# Editing a nanobody against a FeoA-like domain

The nanobody covers a surface formed by a strand near the target's N-terminus, the helical turn and loop that follow it, and the neighbouring C-terminal segment. The patch mixes hydrophobic side chains with polar and charged ones. The target is a ferrous iron transporter FeoA-like domain-containing protein from Bacillota, and the sequence used may represent one domain of it.

Target sequence: MPERRGSVQYLSLVNLHVGDRCKVARIQAGSSATRRLYEMGFNTGAQIQVLKNDRGPIIVGLGGHKIALGRGLAAKMLVGMDQ

Starting nanobody (VHH): QVQLVESGGGMVQPGGSLRLSCAASGFTVGDYSMSWVRRAPGKGPEWVSTISAGSGTTDYADSVKGRFTISRDNAKNTLYLQMNSLKPEDTALYYCAKGDDDDPRILAYWGQGTQVTVSS

Here is the predicted structure of the unmutated complex.
């Protein structure tokens, strides 16, 4: 069976640029890190905007709040791209 | 060490054509999923096209179907994007990306991009 969503591509949050808007697609992490991200509001389909991404923590907007993620944790969050 | 270097961008008028190239090193292009992704001014990354490992099955975003063609030359270890009937909305920085070893839908390595500007 062909899958309509087989063309959807993902990238790590760390590869986004300031101003990018995206949706959380998947967390590629162990159970502890996954639970921590879900508790912060990063559920599948959550809309985020990258506010800062240089050498330090990545700062994203989520639900009107700014959340800082360490780069190790951010690297485990996969986001979908516009089509 | 994986490297991807895009080239072939430039300025063209609407209706024009460009061919982008992505020279790869550190891996064999045909063994991995390879993609083109673009960033228009003020926008996030937009998937454009993918060619699969092995069989070379291609897929395209709806916005470029019939106008863009992804291909590769395994002997030159190079990925291509032929862009025809270009429109102003195709203006963007175009990136070549290598799929992850385990999940080809994850774009693990990226080049620096080549600028395409479609303007009259």
């Amino acid at each position: 069976m062909p899958e309509r969503r087989g063309s959807v591509q993902y990238l790590s949050l760390v590869n986004l640029h300031v101003g990018d808007r995206c949706k959380v697609a998947r967390i590629q992490a162990g159970s502890s890190a996954t639970r921590r991200l879900y508790e912060m509001g990063f559920n599948t389909g959550a809309q985020i905007q990258v506010l800062k991404n240089d050498r330090g923590p990545i700062i994203v907007g989520l639900g009107g709040h700014k959340i800082a993620l360490g780069r190790g944790l951010a690297a485990k969050m996969l986001v979908g791209m516009d089509q | 060490q994986v490297q991807l270097v895009e080239s072939g961008g430039g300025m063209v008028q609407p209706g024009g054509s460009l061919r982008l190239s992505c020279a790869a090193s550190g891996f064999t292009v045909g063994d991995y999923s390879m993609s083109w992704v673009r960033r228009a001014p003020g926008k996030g990354p937009e998937w454009v096209s993918t060619i699969s490992a092995g069989s070379g099955t291609t897929d395209y975003a709806d916005s470029v179907k019939g106008r863009f063609t992804i291909s590769r030359d395994n002997a030159k270890n190079t990925l291509y994007l032929q862009m025809n009937s270009l429109k102003p909305e195709d203006t963007a920085l175009y990136y070549c990306a290598k799929g992850d070893d385990d999940d080809p839908r994850i774009l693990a390595y990226w080049g620096q991009g080549t600028q395409v500007t479609v303007s009259s």

All structures and binding outcomes here are computational predictions, and none comes from an assay. Residues are numbered sequentially along each chain, not by an antibody scheme.

In the starting model, the binder's CDR3 runs along the target strand, with Arg105 and Leu107 hydrogen-bonded through their backbones to that of target Tyr10. The framework also takes part: binder Val37 lies against target Met81, binder Pro45 against target Leu11 and Leu16, and binder Arg39 forms a salt bridge with target Asp20. This design is the initial lead, and each step is made on the current lead and compared with it.

## CDR3 along the target strand

Step 1 makes the CDR3 edit Arg105Ile, which comes out far behind in the prediction. Besides its backbone hydrogen bond, the arginine rests against target Tyr10, although it also brings a positive charge close to target Arg26. Isoleucine removes that possible repulsion, yet the variant cannot be placed reliably on the target. The long arginine side chain may be worth more beside the tyrosine than its charge costs. Arg105 stays.

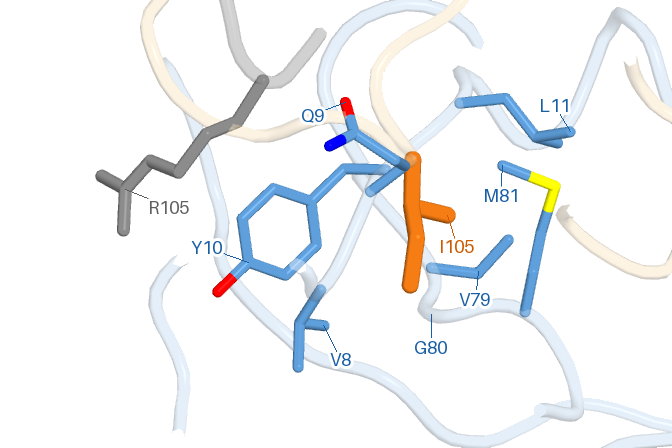
Arg105Ile laid onto the earlier design's pose, with the old side chain in gray, the new one in orange, and target residues including Gln9, Tyr10 and Met81 in blue. The close-ups each come from a single predicted structure, whose polar contacts are dashed; a bond that most other predictions lack is treated as absent in the text.

In step 2, Ala108Phe, further along CDR3, is expected to enhance affinity. The alanine has no consistent contact with the target, whereas the phenyl ring reaches target Ser12. The surroundings adjust too: binder Tyr109 replaces binder Trp110 against target Leu11 and hydrogen-bonds through its backbone to target Asn15, while binder Trp47 meets target Gln83. The gain may therefore come from both the added surface and a better-seated loop. This variant becomes the current lead.

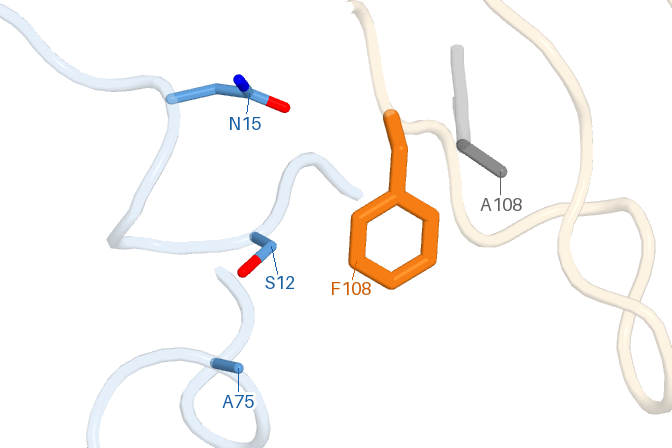
Ala108Phe beside target Ser12, Asn15 and Ala75.

Step 3, Phe108Val, is disfavored by the calculation. The shorter, branched side chain gives up target Ser12 and only grazes target Asn15. Binder Tyr109 loses its contact with target Leu11 and its hydrogen bonds to Asn15, and binder Trp110 moves against both residues. A new hydrogen bond from binder Asp59 to the backbone of target Ser7 apparently does not compensate, and Phe108 is kept.

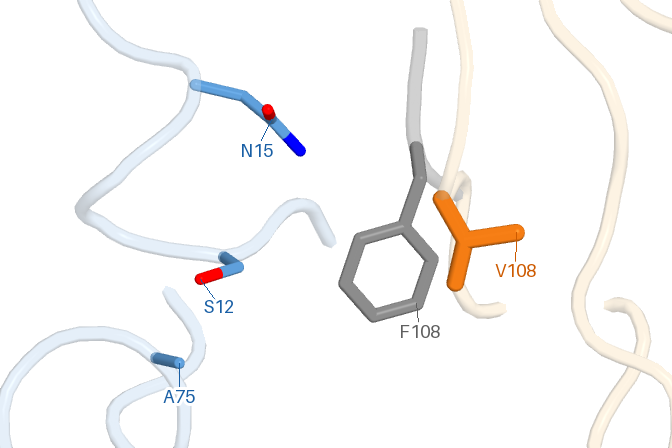
Phe108Val with target Ser12, Asn15 and Ala75.

Step 4 combines one CDR2 edit with two in CDR3, Thr50Ser/Ile106Val/Leu107Met, and the result is expected to be a stronger binder. Binder position 50 goes from a marginal contact with target Gln9 to no regular contact, and Val106 covers target Tyr10 and Leu78 as the isoleucine does. Binder Met107 keeps the backbone bond to target Tyr10 and the contact with target Met81, adding packing against target Gln9 and a backbone bond to target Ser12. Elsewhere, binder Asp100 gains a hydrogen bond to target Gln28. Longer backbone pairing is a plausible reason for the gain, but no single edit can be credited. All three are carried forward.

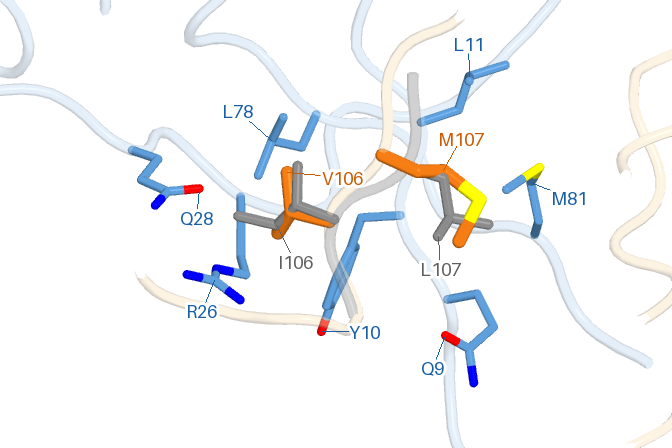
Leu107Met and Ile106Val among target residues including Gln9, Tyr10, Leu78 and Met81.

## The CDR3 loop and the surface around target Asn15

In step 5, Tyr109Trp is expected to reduce affinity sharply. The tyrosine lies against target Leu11 and Asn15 and is hydrogen-bonded to both the side chain and the backbone of Asn15. Tryptophan retains the packing but neither bond. Binder Met107 picks up target Leu11 while losing its backbone bond to target Ser12. The bulkier ring, which has no hydroxyl, seems to spoil the local polar fit, so Tyr109 remains.

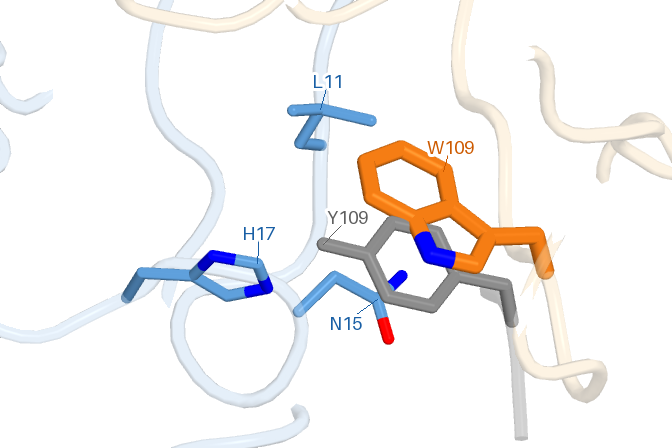
Tyr109Trp next to target Leu11, Asn15 and His17.

Step 6, Phe108Ala, restores the starting residue and comes out far behind in the prediction. The side-chain contact with target Ser12 disappears, and binder Trp110 returns to target Leu11. More distant contacts go as well: binder Pro45 with target Leu16, binder Trp47 with target Met81, and binder Asp100 with target Gln28. In agreement with step 2, position 108 appears to influence how the whole binder sits.

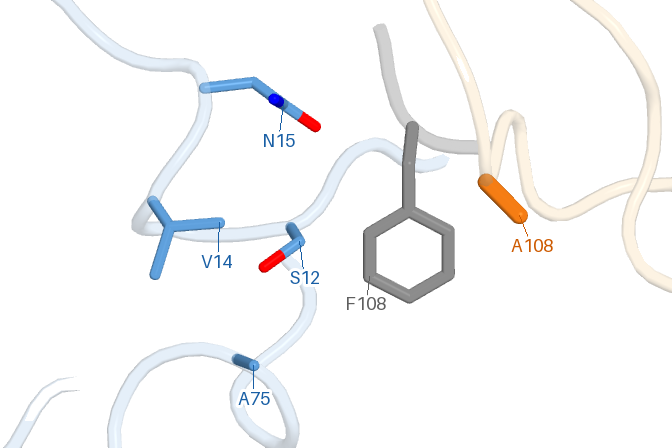
Phe108Ala with target Ser12, Val14, Asn15 and Ala75.

Step 7 introduces Pro104Ser in the middle of CDR3, and the calculation strongly disfavors it. The proline only brushes target Gln9, yet the serine variant has no dependable binding arrangement. Direct contacts do not explain this. Proline restricts the backbone, so it may hold the following residues in a shape suited to the target strand.

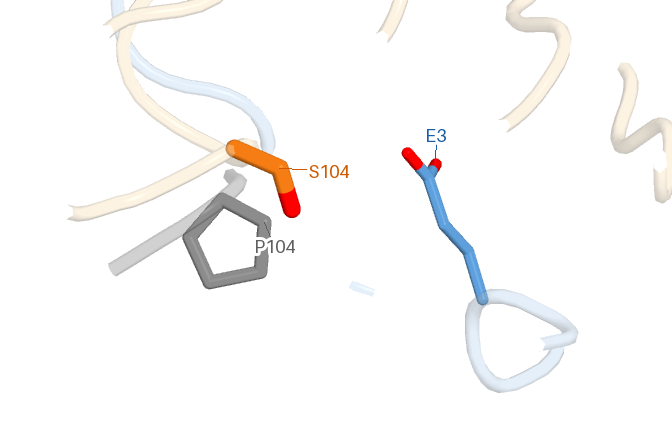
Pro104Ser shown with target Glu3.

With Phe108Thr in step 8, the design comes out about level with the current lead in the prediction. Threonine trades the ring's packing against target Ser12 for glancing contacts with target Ser12, Val14 and Asn15. An aromatic ring is thus not essential here. Threonine resembles valine in shape, so its hydroxyl may suit this partly polar patch, although no hydrogen bond is modelled and the valine was tried on an earlier lead. Phe108 is retained.

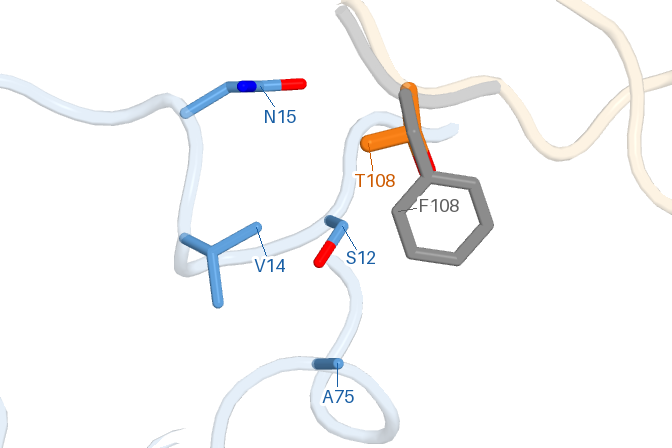
Phe108Thr near target Ser12, Val14, Asn15 and Ala75.

Step 9, Pro104Asn, is expected to give a much weaker binder. As with serine, little direct contact is at stake, only a light touch on target Gln9, but the complex is no longer modelled with confidence. Asparagine is common in turns, yet it lacks proline's ring constraint, which supports a role for this position in shaping the loop.

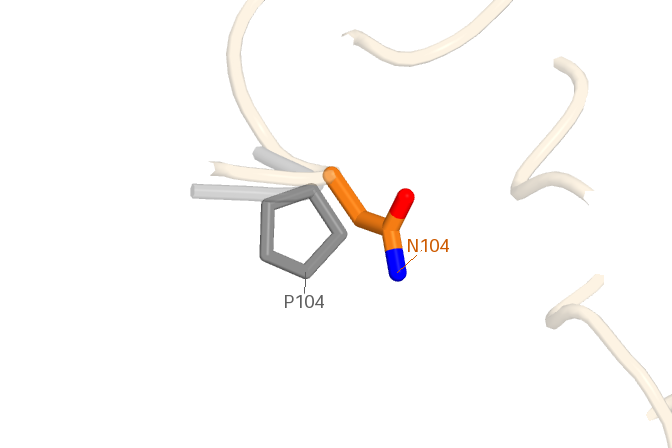
Pro104Asn, with no target residue close enough to be drawn.

## CDR3 facing target Arg26, Gln28 and the strand

In step 10, the CDR3 edit Asp100Asn is heavily disfavored by the calculation. The aspartate's hydrogen bond to target Gln28 fades to a faint contact. Binder Met107 also loses its backbone bond to target Ser12, and binder Trp47 leaves target Gln83. Aspartate and asparagine are nearly the same size, so the likely difference is the carboxylate, a stronger acceptor for the glutamine's amide.

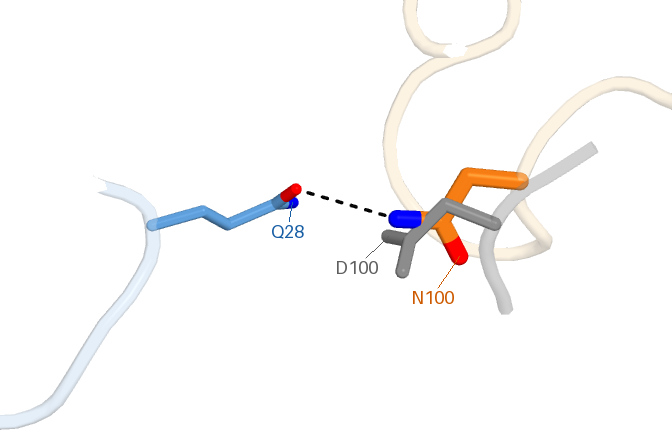
Asp100Asn beside target Gln28.

Asp103Leu, in step 11, is expected to reduce affinity greatly. The aspartate forms a salt bridge with target Arg26, which leucine cannot do, and no reliable complex emerges. The negative charge may also ease the close approach of binder Arg105 to that same target arginine.

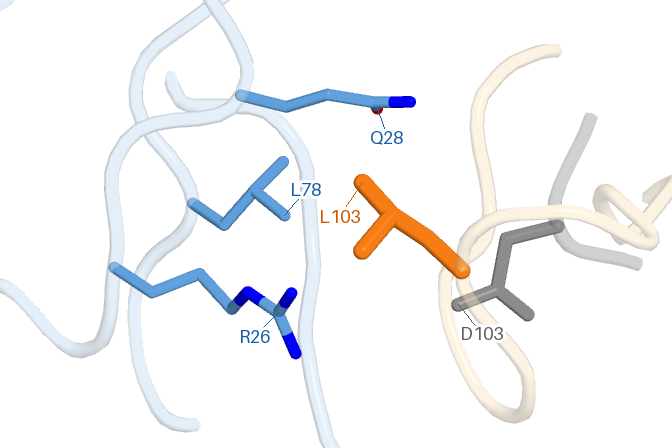
Asp103Leu with target Arg26, Gln28 and Leu78.

Step 12 reverses a charge with Arg105Asp and falls far behind in the prediction. On charge alone, an aspartate should be a better neighbour for target Arg26, but the variant's position on the target becomes uncertain. Taken with step 1, this suggests that arginine's reach across target Tyr10 matters. Another acid could also disturb a loop that already carries four consecutive aspartates.

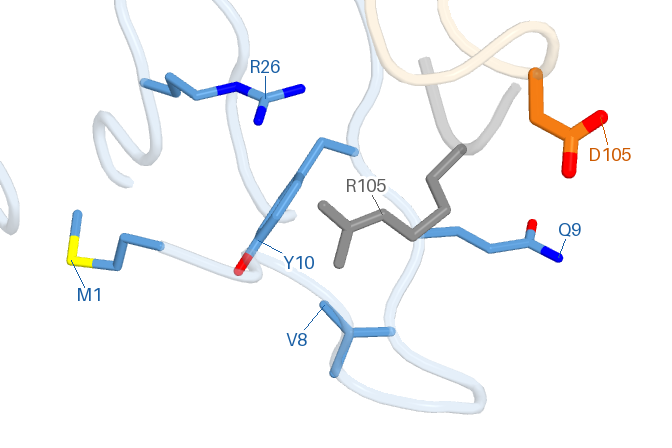
Arg105Asp among target residues including Gln9, Tyr10 and Arg26.

Step 13, Met107Glu, is expected to yield a far weaker binder. The methionine sits against target Gln9 and Met81 while its backbone pairs with target Tyr10 and Ser12. With glutamate, no trustworthy binding mode is found. A likely cause is the cost of partly burying a charge with no positive partner among those residues.

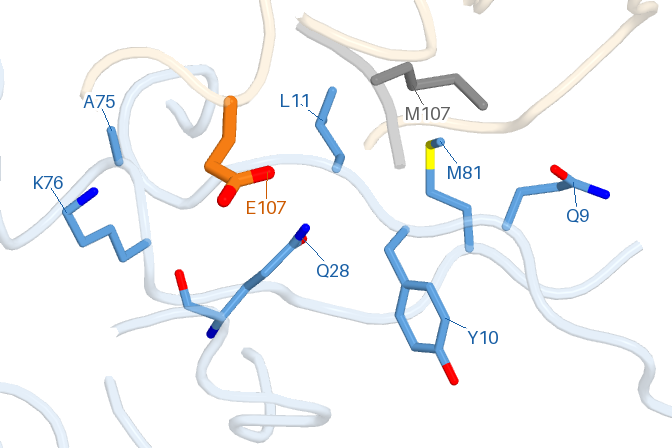
Met107Glu laid onto the earlier design's pose, with target residues including Gln9, Tyr10, Leu11 and Met81.

In step 14, Phe108Leu is disfavored by the calculation by a wide margin. Leucine only skims target Ser12 and Asn15. The hydrogen bonds from binder Asp100 to target Gln28 and from binder Met107 to target Ser12 are lost. Binder Tyr109 leaves target Leu11, and binder Trp110 settles against target Leu11 and Met81. That tryptophan meets Leu11 with alanine and valine at 108 too, but not with threonine, so it may mark a less favorable seating. Hydrophobicity alone does not seem to be enough here.

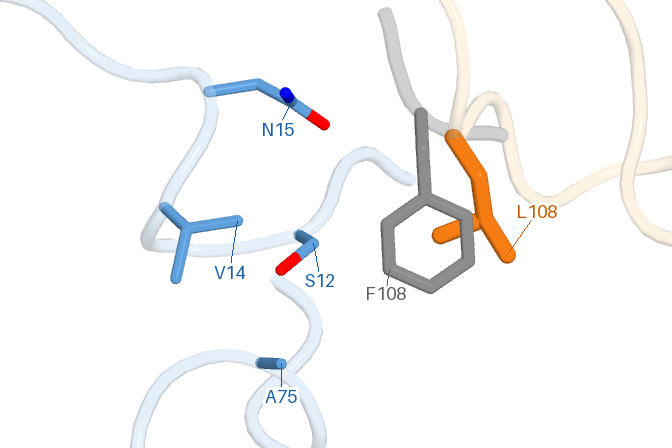
Phe108Leu beside target Ser12, Val14, Asn15 and Ala75.

Step 15, Asp103Ile, comes out far behind in the prediction. The edit again removes the charge that pairs with target Arg26, and again the binder cannot be docked with confidence. Two differently branched hydrophobic residues give the same result, which points to the loss of aspartate as the shared cause. The design from step 4 is still the current lead.

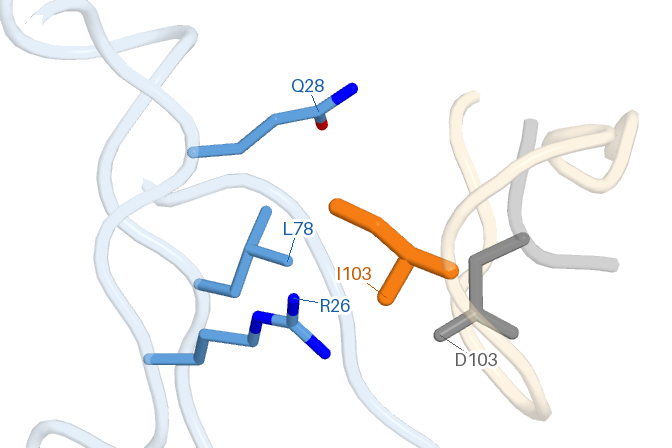
Asp103Ile near target Arg26, Gln28 and Leu78.

## Around target Gln9 and the neighbouring CDR3 contacts

In step 16, Met107Asn is favored by the calculation. Asparagine preserves the backbone pairing with target Tyr10 and Ser12 and the contact with target Met81. Its amide adds hydrogen bonds to target Gln9 and to the backbone of Tyr10. In addition, binder Pro45 gains a backbone bond to target Asp82, binder Glu46 rests against that residue, and binder Phe108 extends to target Val14. A short, neutral side chain that can both donate and accept hydrogen bonds appears to satisfy polar groups that methionine can only cover, without the charge of glutamate. This variant becomes the current lead.

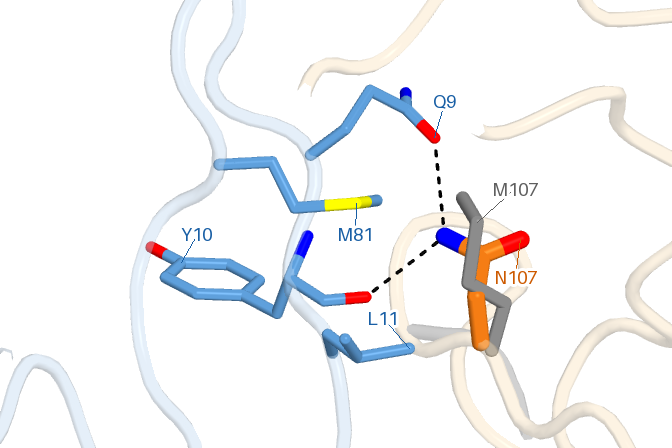
Met107Asn with target Gln9, Tyr10, Leu11 and Met81.

Step 17, Phe108Tyr, is expected to reduce affinity substantially. The phenyl ring lies against target Ser12 and Val14, and adding a hydroxyl leaves the variant without a well-defined placement. There may be no room or partner for a polar group at the ring's tip, much further out than the hydroxyl of threonine, though the contacts cannot confirm this.

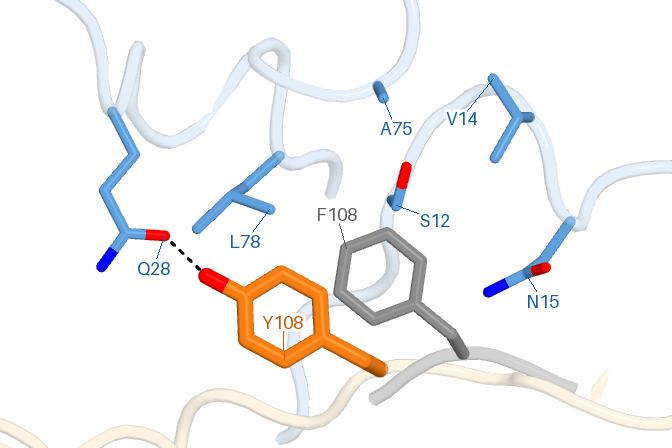
Phe108Tyr among target residues including Ser12, Val14, Ala75 and Leu78.

Asp103Glu, in step 18, is strongly disfavored by the calculation. Glutamate keeps the charge used in the salt bridge to target Arg26, yet it gives no more certain a complex than leucine or isoleucine does. Charge is therefore not the whole explanation. Aspartate's shorter reach, or its effect on the shape of the loop, probably matters too.

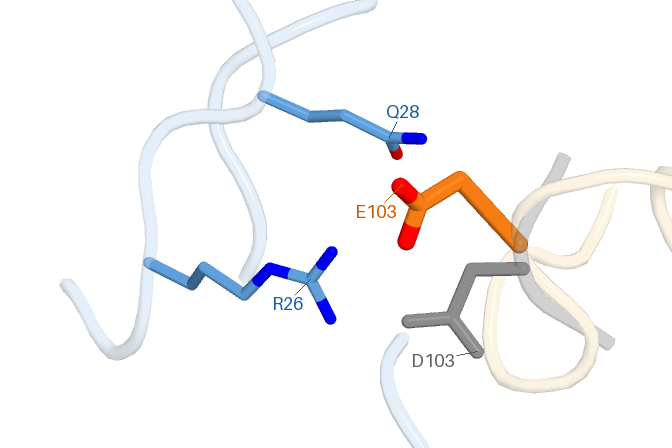
Asp103Glu laid onto the earlier design's pose, beside target Arg26 and Gln28.

Step 19 edits all three CDRs with Ser35Asn/Ser50Thr/Asp102Thr and comes out far behind in the prediction. Both before and after, binder positions 35 and 50 scarcely reach target Gln9, and position 102 scarcely reaches target Gln28. The one contact lost is between binder Asn107 and target Met81. That explains little of so large a drop, and the effects of the three edits cannot be separated. None is kept.

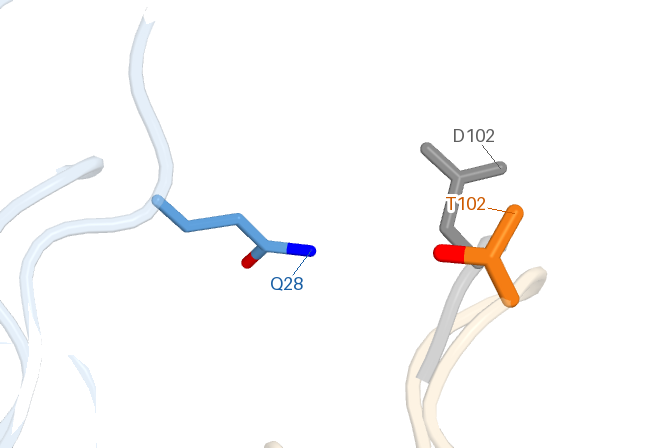
Asp102Thr beside target Gln28.

## The whole interface

The best design overall is the one from step 16, which differs from the start by Thr50Ser/Ile106Val/Leu107Asn/Ala108Phe. It is expected to be a much stronger binder than the starting nanobody, and its interface is predicted with moderate confidence.

Final sequence: QVQLVESGGGMVQPGGSLRLSCAASGFTVGDYSMSWVRRAPGKGPEWVSSISAGSGTTDYADSVKGRFTISRDNAKNTLYLQMNSLKPEDTALYYCAKGDDDDPRVNFYWGQGTQVTVSS

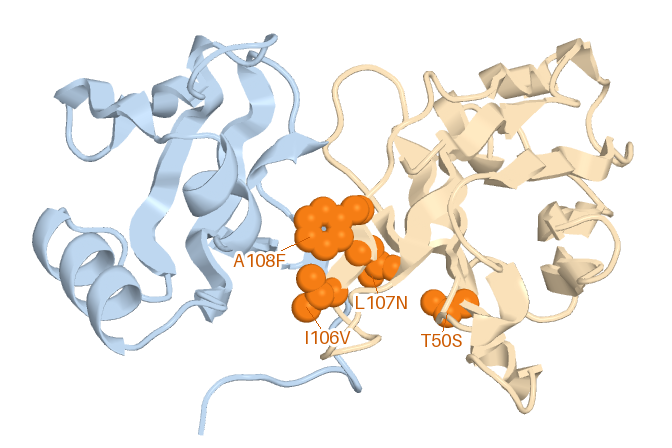
The whole final complex, with the target in pale blue, the binder in pale orange, and the side chains that differ from the start as orange spheres.

The predictions favor a CDR3 that pairs its backbone with target Tyr10 and Ser12 through binder positions 105 and 107. Along this stretch they prefer arginine at 105, despite the like charge nearby, and the neutral amide of asparagine at 107. Valine or isoleucine at 106 covers target Tyr10 and Leu78. Phenylalanine suits 108, with threonine about equal in the one setting tried, and tyrosine at 109 supplies hydrogen bonds around target Asn15.

Earlier in the loop, the predictions favor aspartate at 100 for target Gln28, aspartate at 103 for target Arg26, and proline at 104, probably for shape. In the binder's framework, Val37, Pro45, Glu46 and Trp47 cover the target's C-terminal segment, while Arg39 and Tyr95 hydrogen-bond to target His17. These framework positions are never edited, so their preferences are untested.

The calculations argue against an acid at binder position 105 or 107, isoleucine at 105, alanine, valine, leucine or tyrosine at 108, and tryptophan at 109. They also disfavor every replacement tried at 100, 103 and 104, including Asp100Asn and Asp103Glu, which suggests that this surface asks for the right side-chain length as well as the right charge.